Biochemist: How does an antibody grip a helix end lined with flexible, positively charged side chains, together with the loop beyond it? That is the problem on GpW protein from Hyphomicrobiales.

The target sequence: MAWTQADIDALKRAIKTGARRVEYGSGETKRVVDYRSLAEMKEILADMEDEVAGPLAPQRTAITQFSRD

The starting antibody Fv: VH: QVQLVQSGAEVKKPGASVKVSCKASGYTFTSYVIHWVRQAPGQGLEWMGTIEPKYGILNYAQKFQGRVSMTRDTSTSTVYMELSSLRYEDTAVYYCARGPYDLDDDDDLTIDDGLGYWGQGTLVTVSS VL: QSVLTQPASVSGSPGQSITISCTGTSSDGDEWYGFSWYQQHPGKAPKLMIYEYSERASGVSSRFSGSKSGNTASLTISGLQAEDEADYYCFSFHFSAGYVFGGGTKLTVL

Predicted starting complex, target first:
Amino acid sequence: MAWTQADIDALKRAIKTGARRVEYGSGETKRVVDYRSLAEMKEILADMEDEVAGPLAPQRTAITQFSRD
Amino acid sequence: QVQLVQSGAEVKKPGASVKVSCKASGYTFTSYVIHWVRQAPGQGLEWMGTIEPKYGILNYAQKFQGRVSMTRDTSTSTVYMELSSLRYEDTAVYYCARGPYDLDDDDDLTIDDGLGYWGQGTLVTVSS
Amino acid sequence: QSVLTQPASVSGSPGQSITISCTGTSSDGDEWYGFSWYQQHPGKAPKLMIYEYSERASGVSSRFSGSKSGNTASLTISGLQAEDEADYYCFSFHFSAGYVFGGGTKLTVL
């Protein structure tokens, strides 16, 4: 499934609340994702915004990668 | 004028639960988050959790996960914090504090800070 | 013990400047977000002094300033006055720890 503006908004709300668990969709299509890091959430957010905006998207600043093993 | 008015002091026995209310006024209730912070006698400040009031998004401190429940009622502009299975060490003053929640920021996504408005505090005493 | 480290106490004489540090523990490549500072007098709720690293809250004296370098935030109080004697807390966010208050610093004005 493709990302939507509603998914972007849900991820932004979670980040701004400090929540690592994000609920996407509603009703029967509701899904929950538990993210491992803020870097992961920011990387996915950038991907979401590029997908939703398509070829006309403004160029994004590079996302800082964070790896924890 | 922004105000956060909390419910009155409580005395509880170990094992009981307490529910503290925080009524907000003077601002758009759904435009800010509410943090709960406690302070045991002679101790520092301890963050317990955050509730986002429009969508009910929760972020609990790991220490309280499983014992704390934060809820809100948007029709009365009130948030609630319930702490269960009370212990003697839960004796503290419990504060609600308003935190920023700016989703329209065009800058890089960052965690906003600044708890500018605090409730008066609610003393919860856990004793036999 | 807090993962945000503050000195337990600092002291200064009236008119001097003092600095209170607040250092987050490091993890690989990660940061602490949104340092803010709170003043608390005995029996009172905390008062926001500095937010977003260096922004002064409304009504706070220009004697208070904040800065950040790496994972260390600093609160500087210049022109120290008797009423500055209080406890000071930093507050920040780290993904693995959540929101965290520092352990607090007691400022004594001698």
């Amino acid at each position: 499934m493709a990302w939507t503006q509603a998914d972007i908004d849900a991820l932004k709300r979670a980040i701004k609340t400090g929540a690592r668990r994000v609920e996407y969709g509603s009703g029967e299509t509701k899904r929950v994702v538990d993210y491992r890091s803020l870097a992961e959430m920011k990387e996915i957010l950038a991907d979401m915004e590029d997908e939703v905006a398509g070829p006309l998207a403004p160029q994004r600043t590079a996302i800082t990668q964070f790896s924890r093993d | 004028q922004v105000q956060l008015v909390q419910s009155g002091a409580e005395v509880k026995k170990p094992g009981a639960s307490v529910k503290v209310s925080c009524k907000a006024s003077g601002y758009t209730f759904t435009s800010y988050v509410i943090h709960w912070v406690r302070q045991a006698p002679g101790q520092g400040l301890e963050w317990m959790g955050t509730i986002e009031p429009k969508y009910g998004i929760l972020n609990y401190a790991q220490k309280f996960q499983g014992r704390v429940s934060m809820t809100r009622d948007t029709s009365t502009s009130t948030v609630y914090m319930e702490l269960s299975s009370l212990r003697y060490e839960d004796t503290a003053v419990y504060y609600c504090a308003r935190g920023p929640y700016d989703l329209d920021d065009d800058d890089d996504l960052t965690i906003d800070d600044g708890l500018g408005y605090w409730g008066q505090g609610t003393l919860v005493t856990v004793s036999s | 013990q807090s993962v945000l480290t503050q000195p337990a106490s600092v002291s200064g004489s009236p008119g001097q400047s003092i600095t209170i540090s607040c250092t987050g523990t490091s993890s690989d490549g990660d940061e602490w977000y949104g340092f803010s500072w709170y003043q608390q007098h005995p029996g009172k709720a905390p008062k926001l002094m500095i937010y977003e690293y260096s922004e002064r809250a409304s009504g706070v004296s220009s004697r208070f300033s904040g800065s950040k370098s790496g994972n260390t935030a600093s609160l500087t109080i210049s022109g120290l006055q008797a009423e500055d004697e209080a406890d000071y807390y930093c507050f920040s966010f780290h993904f693995s720890a959540g929101y965290v208050f520092g352990g607090g610093t007691k400022l004594t004005v001698l």

Structural biologist: Every structure and binding effect here is computed, and none is measured. H: and L: mark the heavy and light chains, each numbered sequentially, and unprefixed residues are the target's. Initially, the heavy chain lies against Arg13, Lys16 and Thr17, while the light chain reaches Gly18, Arg20 and the patch around Leu38. Each step edits the best design so far, the parent, and only improvements carry forward.

Biochemist: Do H:glutamate 52 to threonine and H:leucine 103 to glutamine give the target a stronger partner?

Structural biologist: No, a weaker one is predicted. In the parent, H:Glu52 rests on Thr17, and H:Leu103 on Arg13 and Lys16. Polar glutamine may suit their hydrocarbon stems less well, but the variant cannot be placed reliably.

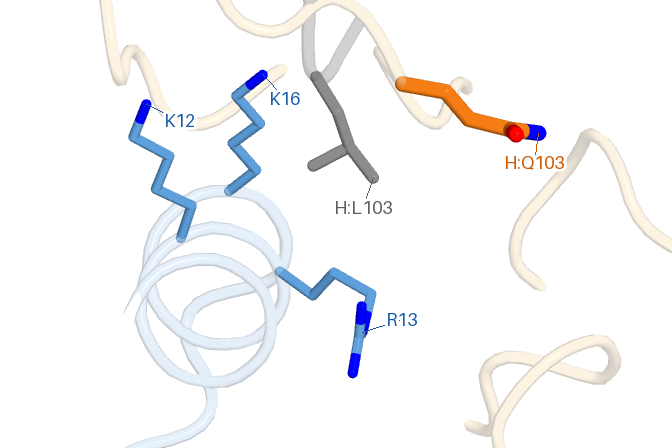
H:leucine 103 to glutamine, with the old side chain gray, the new one orange, and target Lys12, Arg13 and Lys16 blue. In every panel, a dashed line is a polar contact in that particular model; the text follows the consensus of the predictions, so the two can differ.

Biochemist: Would H:isoleucine 57 to valine with L:tyrosine 99 to arginine outcompete the parent?

Structural biologist: No, it is predicted to lose. H:Ile57 contacts Arg13 and Thr17, while L:Tyr99 grazes Lys16 and Thr17. The new arrangement is uncertain, though valine has less reach and arginine might repel Lys16.

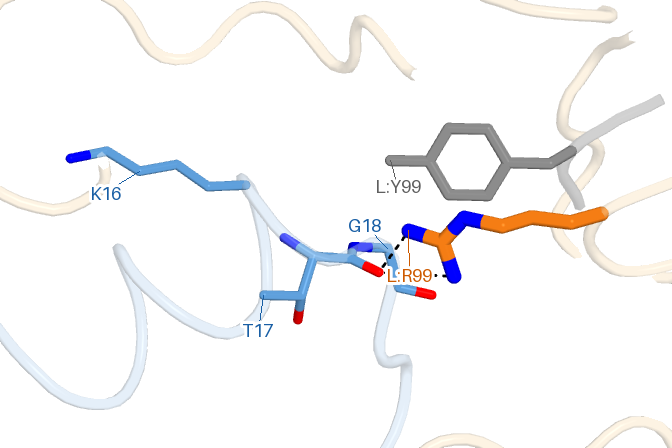
L:tyrosine 99 to arginine, beside Lys16, Thr17 and Gly18.

Biochemist: Do H:glycine 56 to valine and H:tyrosine 101 to glycine make a poorer binder?

Structural biologist: No, a better one in the predictions, and it becomes the parent. H:Tyr101 leans on Arg13 and Lys16, whereas neither new residue keeps a lasting contact. The antibody shifts: the H:Thr30 backbone hydrogen-bonds to Arg13, H:Glu52 meets Arg13 and H:Val33 meets Thr17, although H:Asn59 loses its bond to Thr17. Removing the ring may allow this reseating, but the edits aren't separated.

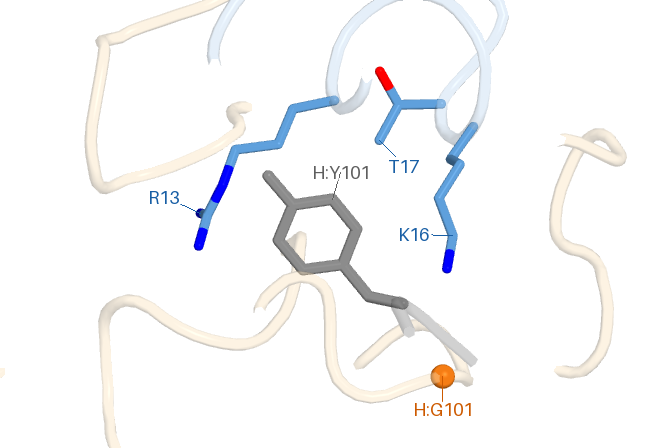
H:tyrosine 101 to glycine, with Arg13, Lys16 and Thr17.

Biochemist: Would I regret ordering H:threonine 50 to histidine with H:asparagine 59 to isoleucine?

Structural biologist: Probably; predicted binding gets far worse. Histidine gains a hydrogen bond to the backbone of Thr17, a residue threonine only skims. Isoleucine touches Gly18 and Ala19 but cannot replace asparagine's bond to the Gly18 backbone, and H:Asp112 loses its bond to Lys16. Those losses may outweigh the gain.

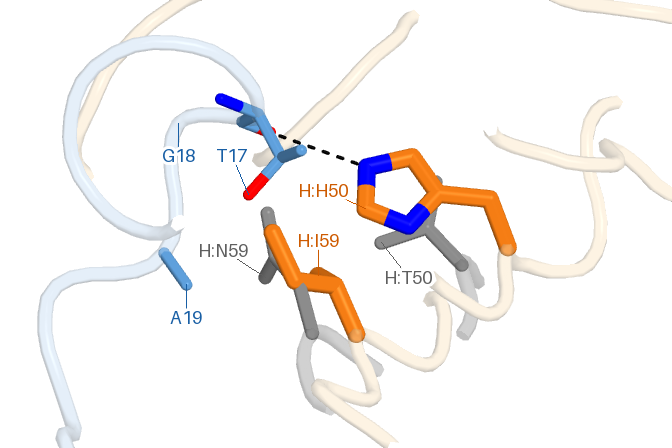
H:asparagine 59 to isoleucine and H:threonine 50 to histidine, with Thr17, Gly18 and Ala19.

Biochemist: Should I expect H:valine 33 to arginine and H:tyrosine 55 to valine to boost binding?

Structural biologist: No, expect a steep decline. H:Val33 sits against Thr17, and H:Tyr55 spans Asp9, Ala10 and Arg13. Without a trustworthy new structure, I can only suggest that arginine crowds the site and valine covers too little helix.

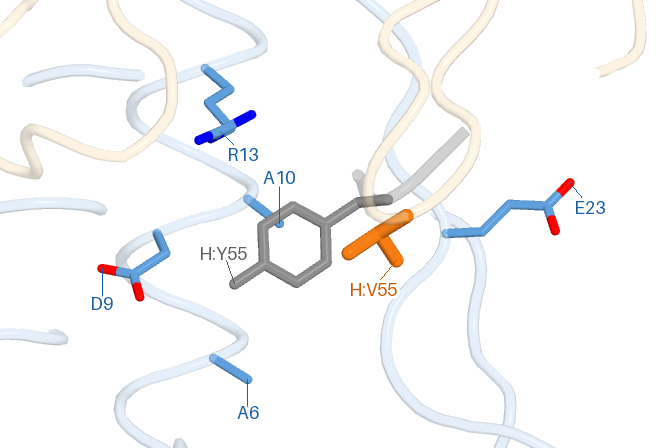
H:tyrosine 55 to valine, laid onto the parent's pose, with Asp9, Ala10 and Arg13.

Biochemist: Which binds more tightly, the parent or H:leucine 103 to glycine with H:aspartate 105 to glycine?

Structural biologist: The parent, by a wide predicted margin. Leucine's packing against Arg13 and Lys16 disappears, as does aspartate's backbone bond to Lys16. Elsewhere in this loop, CDR-H3, salt bridges from H:Asp104 to Arg13 and H:Asp106 to Lys12 break, suggesting that the glycines loosen it.

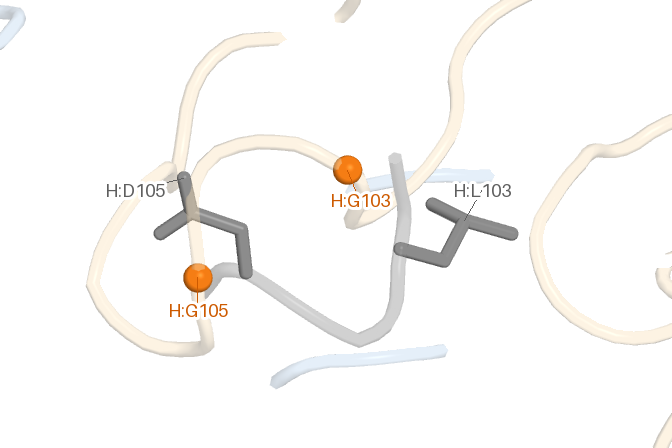
H:leucine 103 to glycine and H:aspartate 105 to glycine, with the old binder laid onto the new pose.

Biochemist: Could you check whether H:glutamate 52 to alanine with L:tyrosine 99 to asparagine makes a stronger partner?

Structural biologist: A much weaker one is predicted. H:Glu52 now forms a salt bridge with Arg13, which alanine cannot do, and asparagine removes a ring bordering Lys16 through Gly18. Either could matter, but the variant's placement is unresolved.

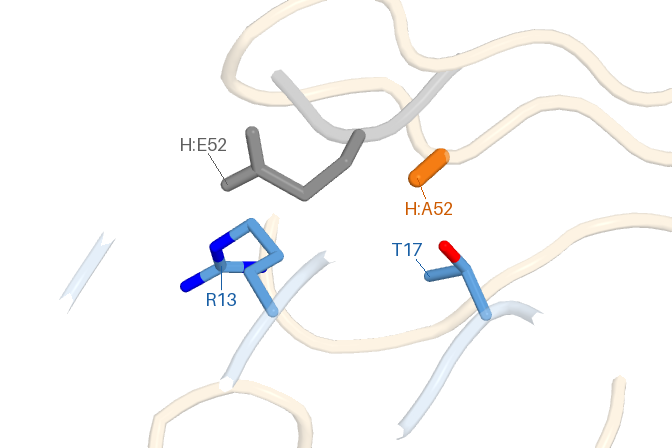
H:glutamate 52 to alanine, beside Arg13 and Thr17.

Biochemist: Would H:isoleucine 57 to tryptophan with H:aspartate 112 to tryptophan outcompete the parent?

Structural biologist: No, it is expected to lose badly. H:Ile57 fits against Ala10, Arg13 and Ala14, and H:Asp112 bonds to Lys16, backbone to backbone. The bulky rings may prevent that close approach, though no dependable structure confirms it.

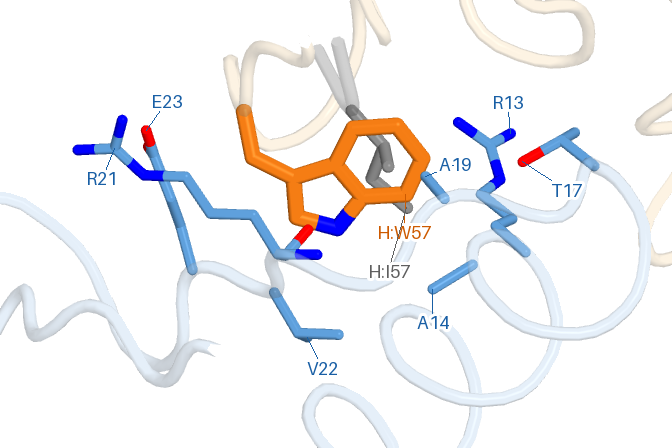
H:isoleucine 57 to tryptophan, with Arg13, Ala14, Thr17 and Ala19.

Biochemist: Is H:glutamate 52 to aspartate with L:phenylalanine 93 to threonine a poorer binder?

Structural biologist: Yes, far poorer as modelled. Aspartate keeps the Arg13 salt bridge, but threonine loses phenylalanine's contact with Gly18. Glycine exposes backbone that a flat ring can cover, so I suspect that loss, without excluding the shorter acid.

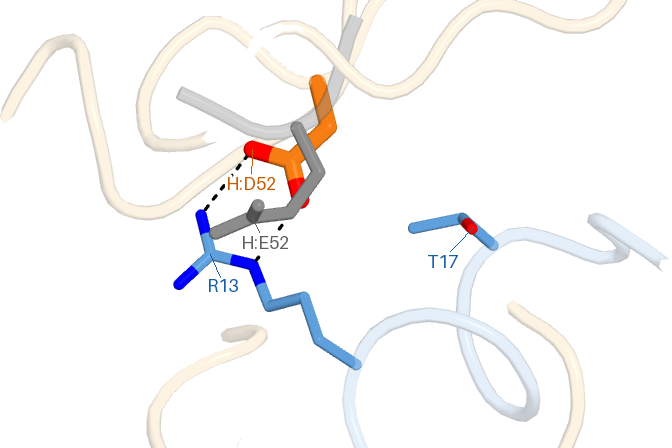
H:glutamate 52 to aspartate, beside Arg13 and Thr17.

Biochemist: Are H:lysine 54 to arginine and H:leucine 58 to valine edits I'd regret?

Structural biologist: Probably; computed binding gets worse. Arginine adds a salt bridge to Asp9 but, like lysine, holds positive charge beside Arg13. Valine gives up leucine's faint touch on Arg21, and neighbouring H:Ile57 comes off Arg13, perhaps offsetting the new bridge.

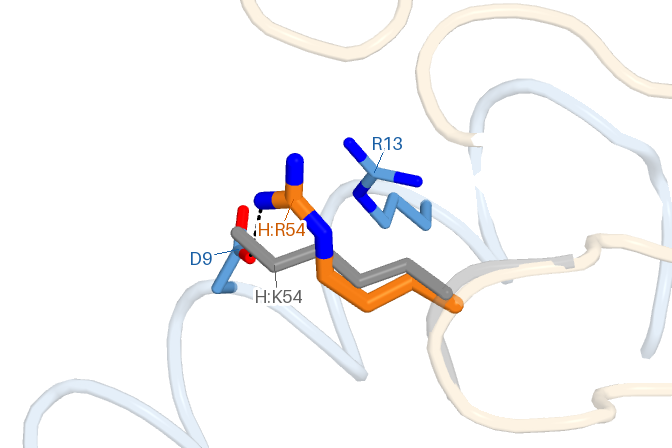
H:lysine 54 to arginine, with Asp9 and Arg13.

Biochemist: Should H:leucine 58 to isoleucine with H:isoleucine 111 to leucine boost binding?

Structural biologist: No, expect a decline. H:Ile58 still skims Ala19 but leaves Arg21, while H:Leu111 adds Thr17 and Leu38 to its glancing contacts around Lys16. These marginal changes don't explain the result.

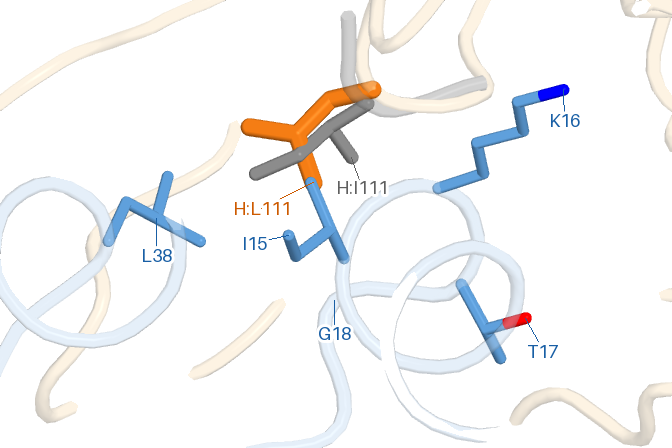
H:isoleucine 111 to leucine, with Ile15 through Gly18 and Leu38.

Biochemist: Compare H:serine 31 to tyrosine plus H:aspartate 112 to glycine with the parent: which binds more tightly?

Structural biologist: Neither; the predictions look equivalent, so the parent stays. Tyrosine loses only serine's slight touch on Arg13. Glycine preserves the backbone bond to Lys16, suggesting that this acid's side chain is dispensable.

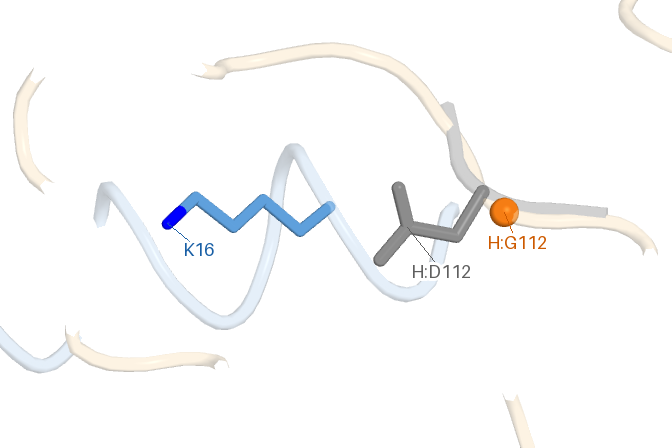
H:aspartate 112 to glycine, beside Lys16.

Biochemist: Do H:threonine 50 to arginine and H:aspartate 104 to glutamate give the target a stronger partner?

Structural biologist: No, a far weaker one is predicted, with no reliable geometry. H:Thr50 lies just beside Thr17, and H:Asp104 pairs with Arg13. Arginine may be too large there, as histidine may be, while the longer acid could misalign the salt bridge.

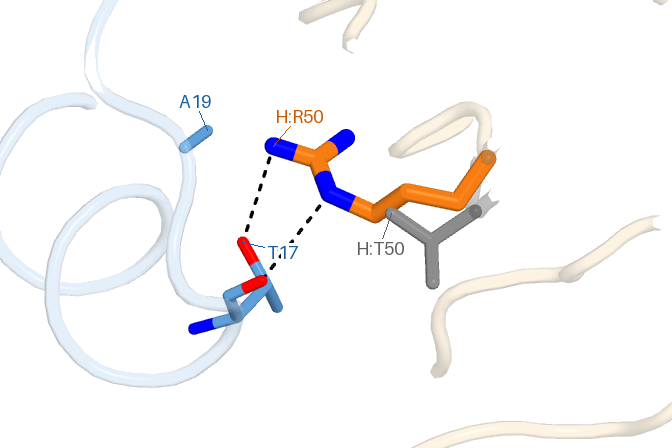
H:threonine 50 to arginine, with Thr17 and Ala19.

Biochemist: Would H:lysine 54 to tyrosine with H:aspartate 113 to threonine outcompete the parent?

Structural biologist: Yes, the predictions suggest it would, and both edits carry forward. Tyrosine only brushes Arg13 but removes the positive charge that lysine and arginine place beside it, plausibly relieving repulsion. Neither H:Asp113 nor H:Thr113 holds the target, though an indirect effect is possible. L:Tyr99 gains a hydrogen bond to the Thr17 backbone, while H:Asp112 loses its bond to Lys16.

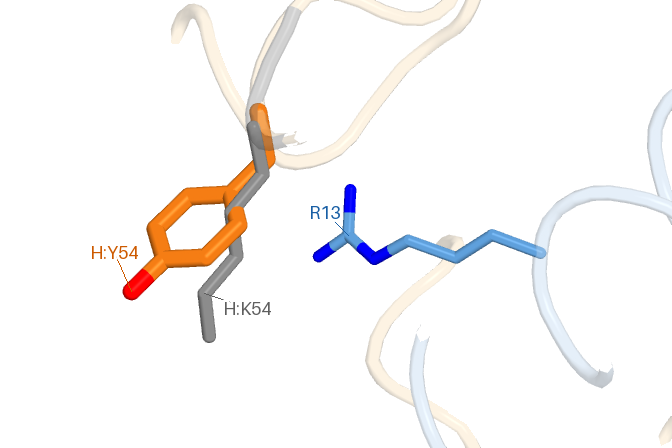
H:lysine 54 to tyrosine, beside Arg13.

Biochemist: Is H:leucine 109 to isoleucine with L:phenylalanine 95 to leucine a poorer binder?

Structural biologist: Yes, poorer as computed. H:Ile109 keeps Lys12 and trades Lys16 for Ile15. L:Leu95 still touches Arg20 and Ser37, but loses Arg36, Leu38, Met41 and a backbone bond to Arg20. That broad patch seems to suit an aromatic face.

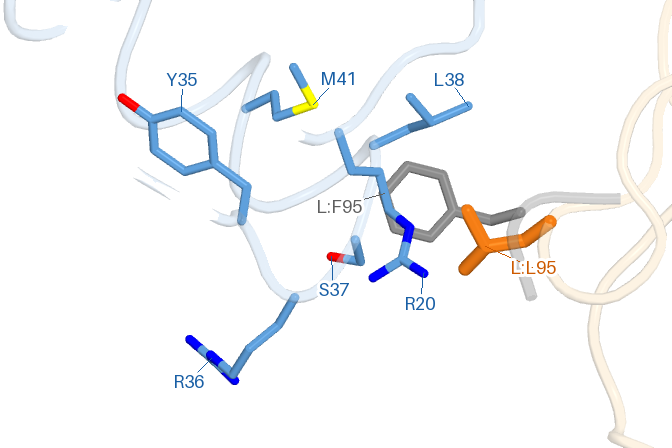
L:phenylalanine 95 to leucine, with Arg20, Tyr35 through Leu38, and Met41.

Biochemist: Would I regret ordering H:proline 100 to leucine with L:tyrosine 99 to phenylalanine?

Structural biologist: No, predicted binding improves, making this the parent. Phenylalanine gives up the hydrogen bond to Thr17 but lies against both Thr17 and Gly18, and H:Asp112 regains its Lys16 bond. Neither H:Pro100 nor H:Leu100 makes steady contact. The ring may seat better, or replacing proline may relax CDR-H3.

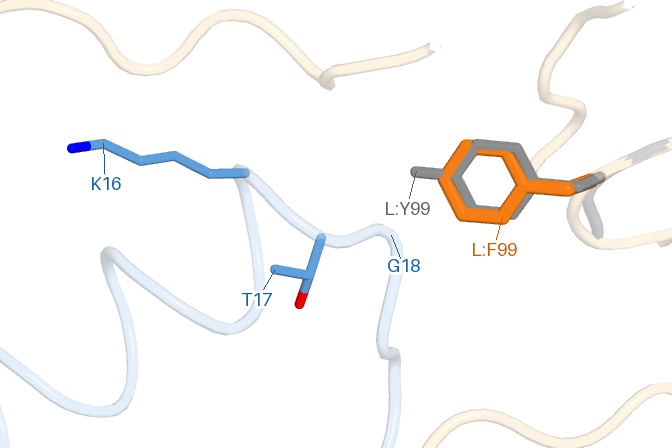
L:tyrosine 99 to phenylalanine, with Lys16, Thr17 and Gly18.

Biochemist: Should I expect a boost from H:tyrosine 55 to valine with H:leucine 109 to tyrosine?

Structural biologist: No, expect a large decline. H:Tyr109 keeps Lys12, reaches Leu45 and hydrogen-bonds to Glu49, but H:Val55 abandons Asp9, Ala10 and Arg13. Both variants carrying this valine fare badly, which implicates the missing ring without isolating it.

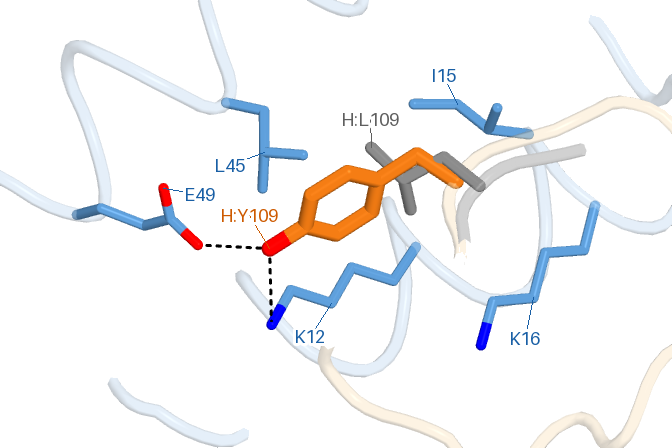
H:leucine 109 to tyrosine, with Lys12, Leu45 and Glu49.

Biochemist: Which binds more tightly, the parent or H:aspartate 108 to serine with H:glycine 114 to alanine?

Structural biologist: Neither; they are modelled as about equal, and the parent stays. Serine keeps aspartate's backbone bond to Lys16, which apparently needs no charge, and neither H:Gly114 nor H:Ala114 engages the target.

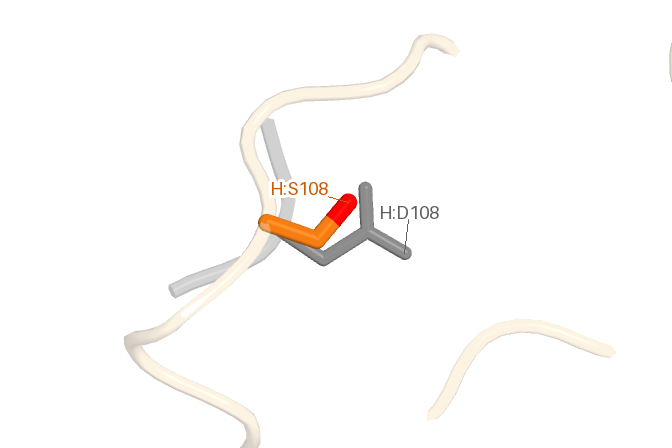
H:aspartate 108 to serine, with no target residue near enough to draw.

Biochemist: Which design comes out best overall?

Structural biologist: The one carrying H:Tyr54, H:Val56, H:Leu100, H:Gly101, H:Thr113 and L:Phe99. It is predicted to bind far better than the start, with a confidently modelled interface.

Its sequence: VH: QVQLVQSGAEVKKPGASVKVSCKASGYTFTSYVIHWVRQAPGQGLEWMGTIEPYYVILNYAQKFQGRVSMTRDTSTSTVYMELSSLRYEDTAVYYCARGLGDLDDDDDLTIDTGLGYWGQGTLVTVSS VL: QSVLTQPASVSGSPGQSITISCTGTSSDGDEWYGFSWYQQHPGKAPKLMIYEYSERASGVSSRFSGSKSGNTASLTISGLQAEDEADYYCFSFHFSAGFVFGGGTKLTVL

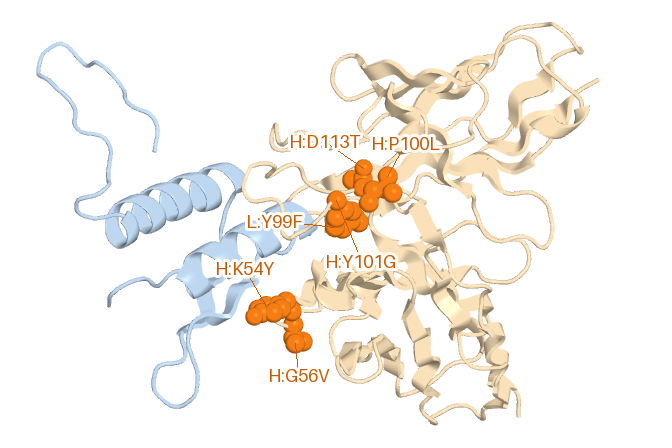
The whole final complex, with the target pale blue, the binder pale orange and side chains that differ from the start as orange spheres.

Biochemist: So what does this target want from a binder?

Structural biologist: The predictions favor surrounding the helix's basic residues with acids and nonpolar packing. H:Glu52 and H:Asp104 pair with Arg13, and H:Asp106 with Lys12, while aromatic H:Tyr55 and aliphatic H:Ile57 and H:Leu103 cover the helix. CDR-H3 holds Lys16 through backbone bonds, so its shape seems to matter more there than its charge. Beyond the helix, they favor a hydrogen-bonding side chain like H:Asn59, the rings of L:Phe93 and L:Phe99 against Gly18, and L:Phe95 across the Leu38 patch.

Because the edits come in pairs, individual preferences remain inferences. Still, the predictions argue against positive charge beside Arg13, bulky replacements for H:Val33, H:Thr50 or H:Ile57, glycines replacing H:Leu103 and H:Asp105 together, and trading the rings of H:Tyr55 or those light-chain phenylalanines for smaller side chains.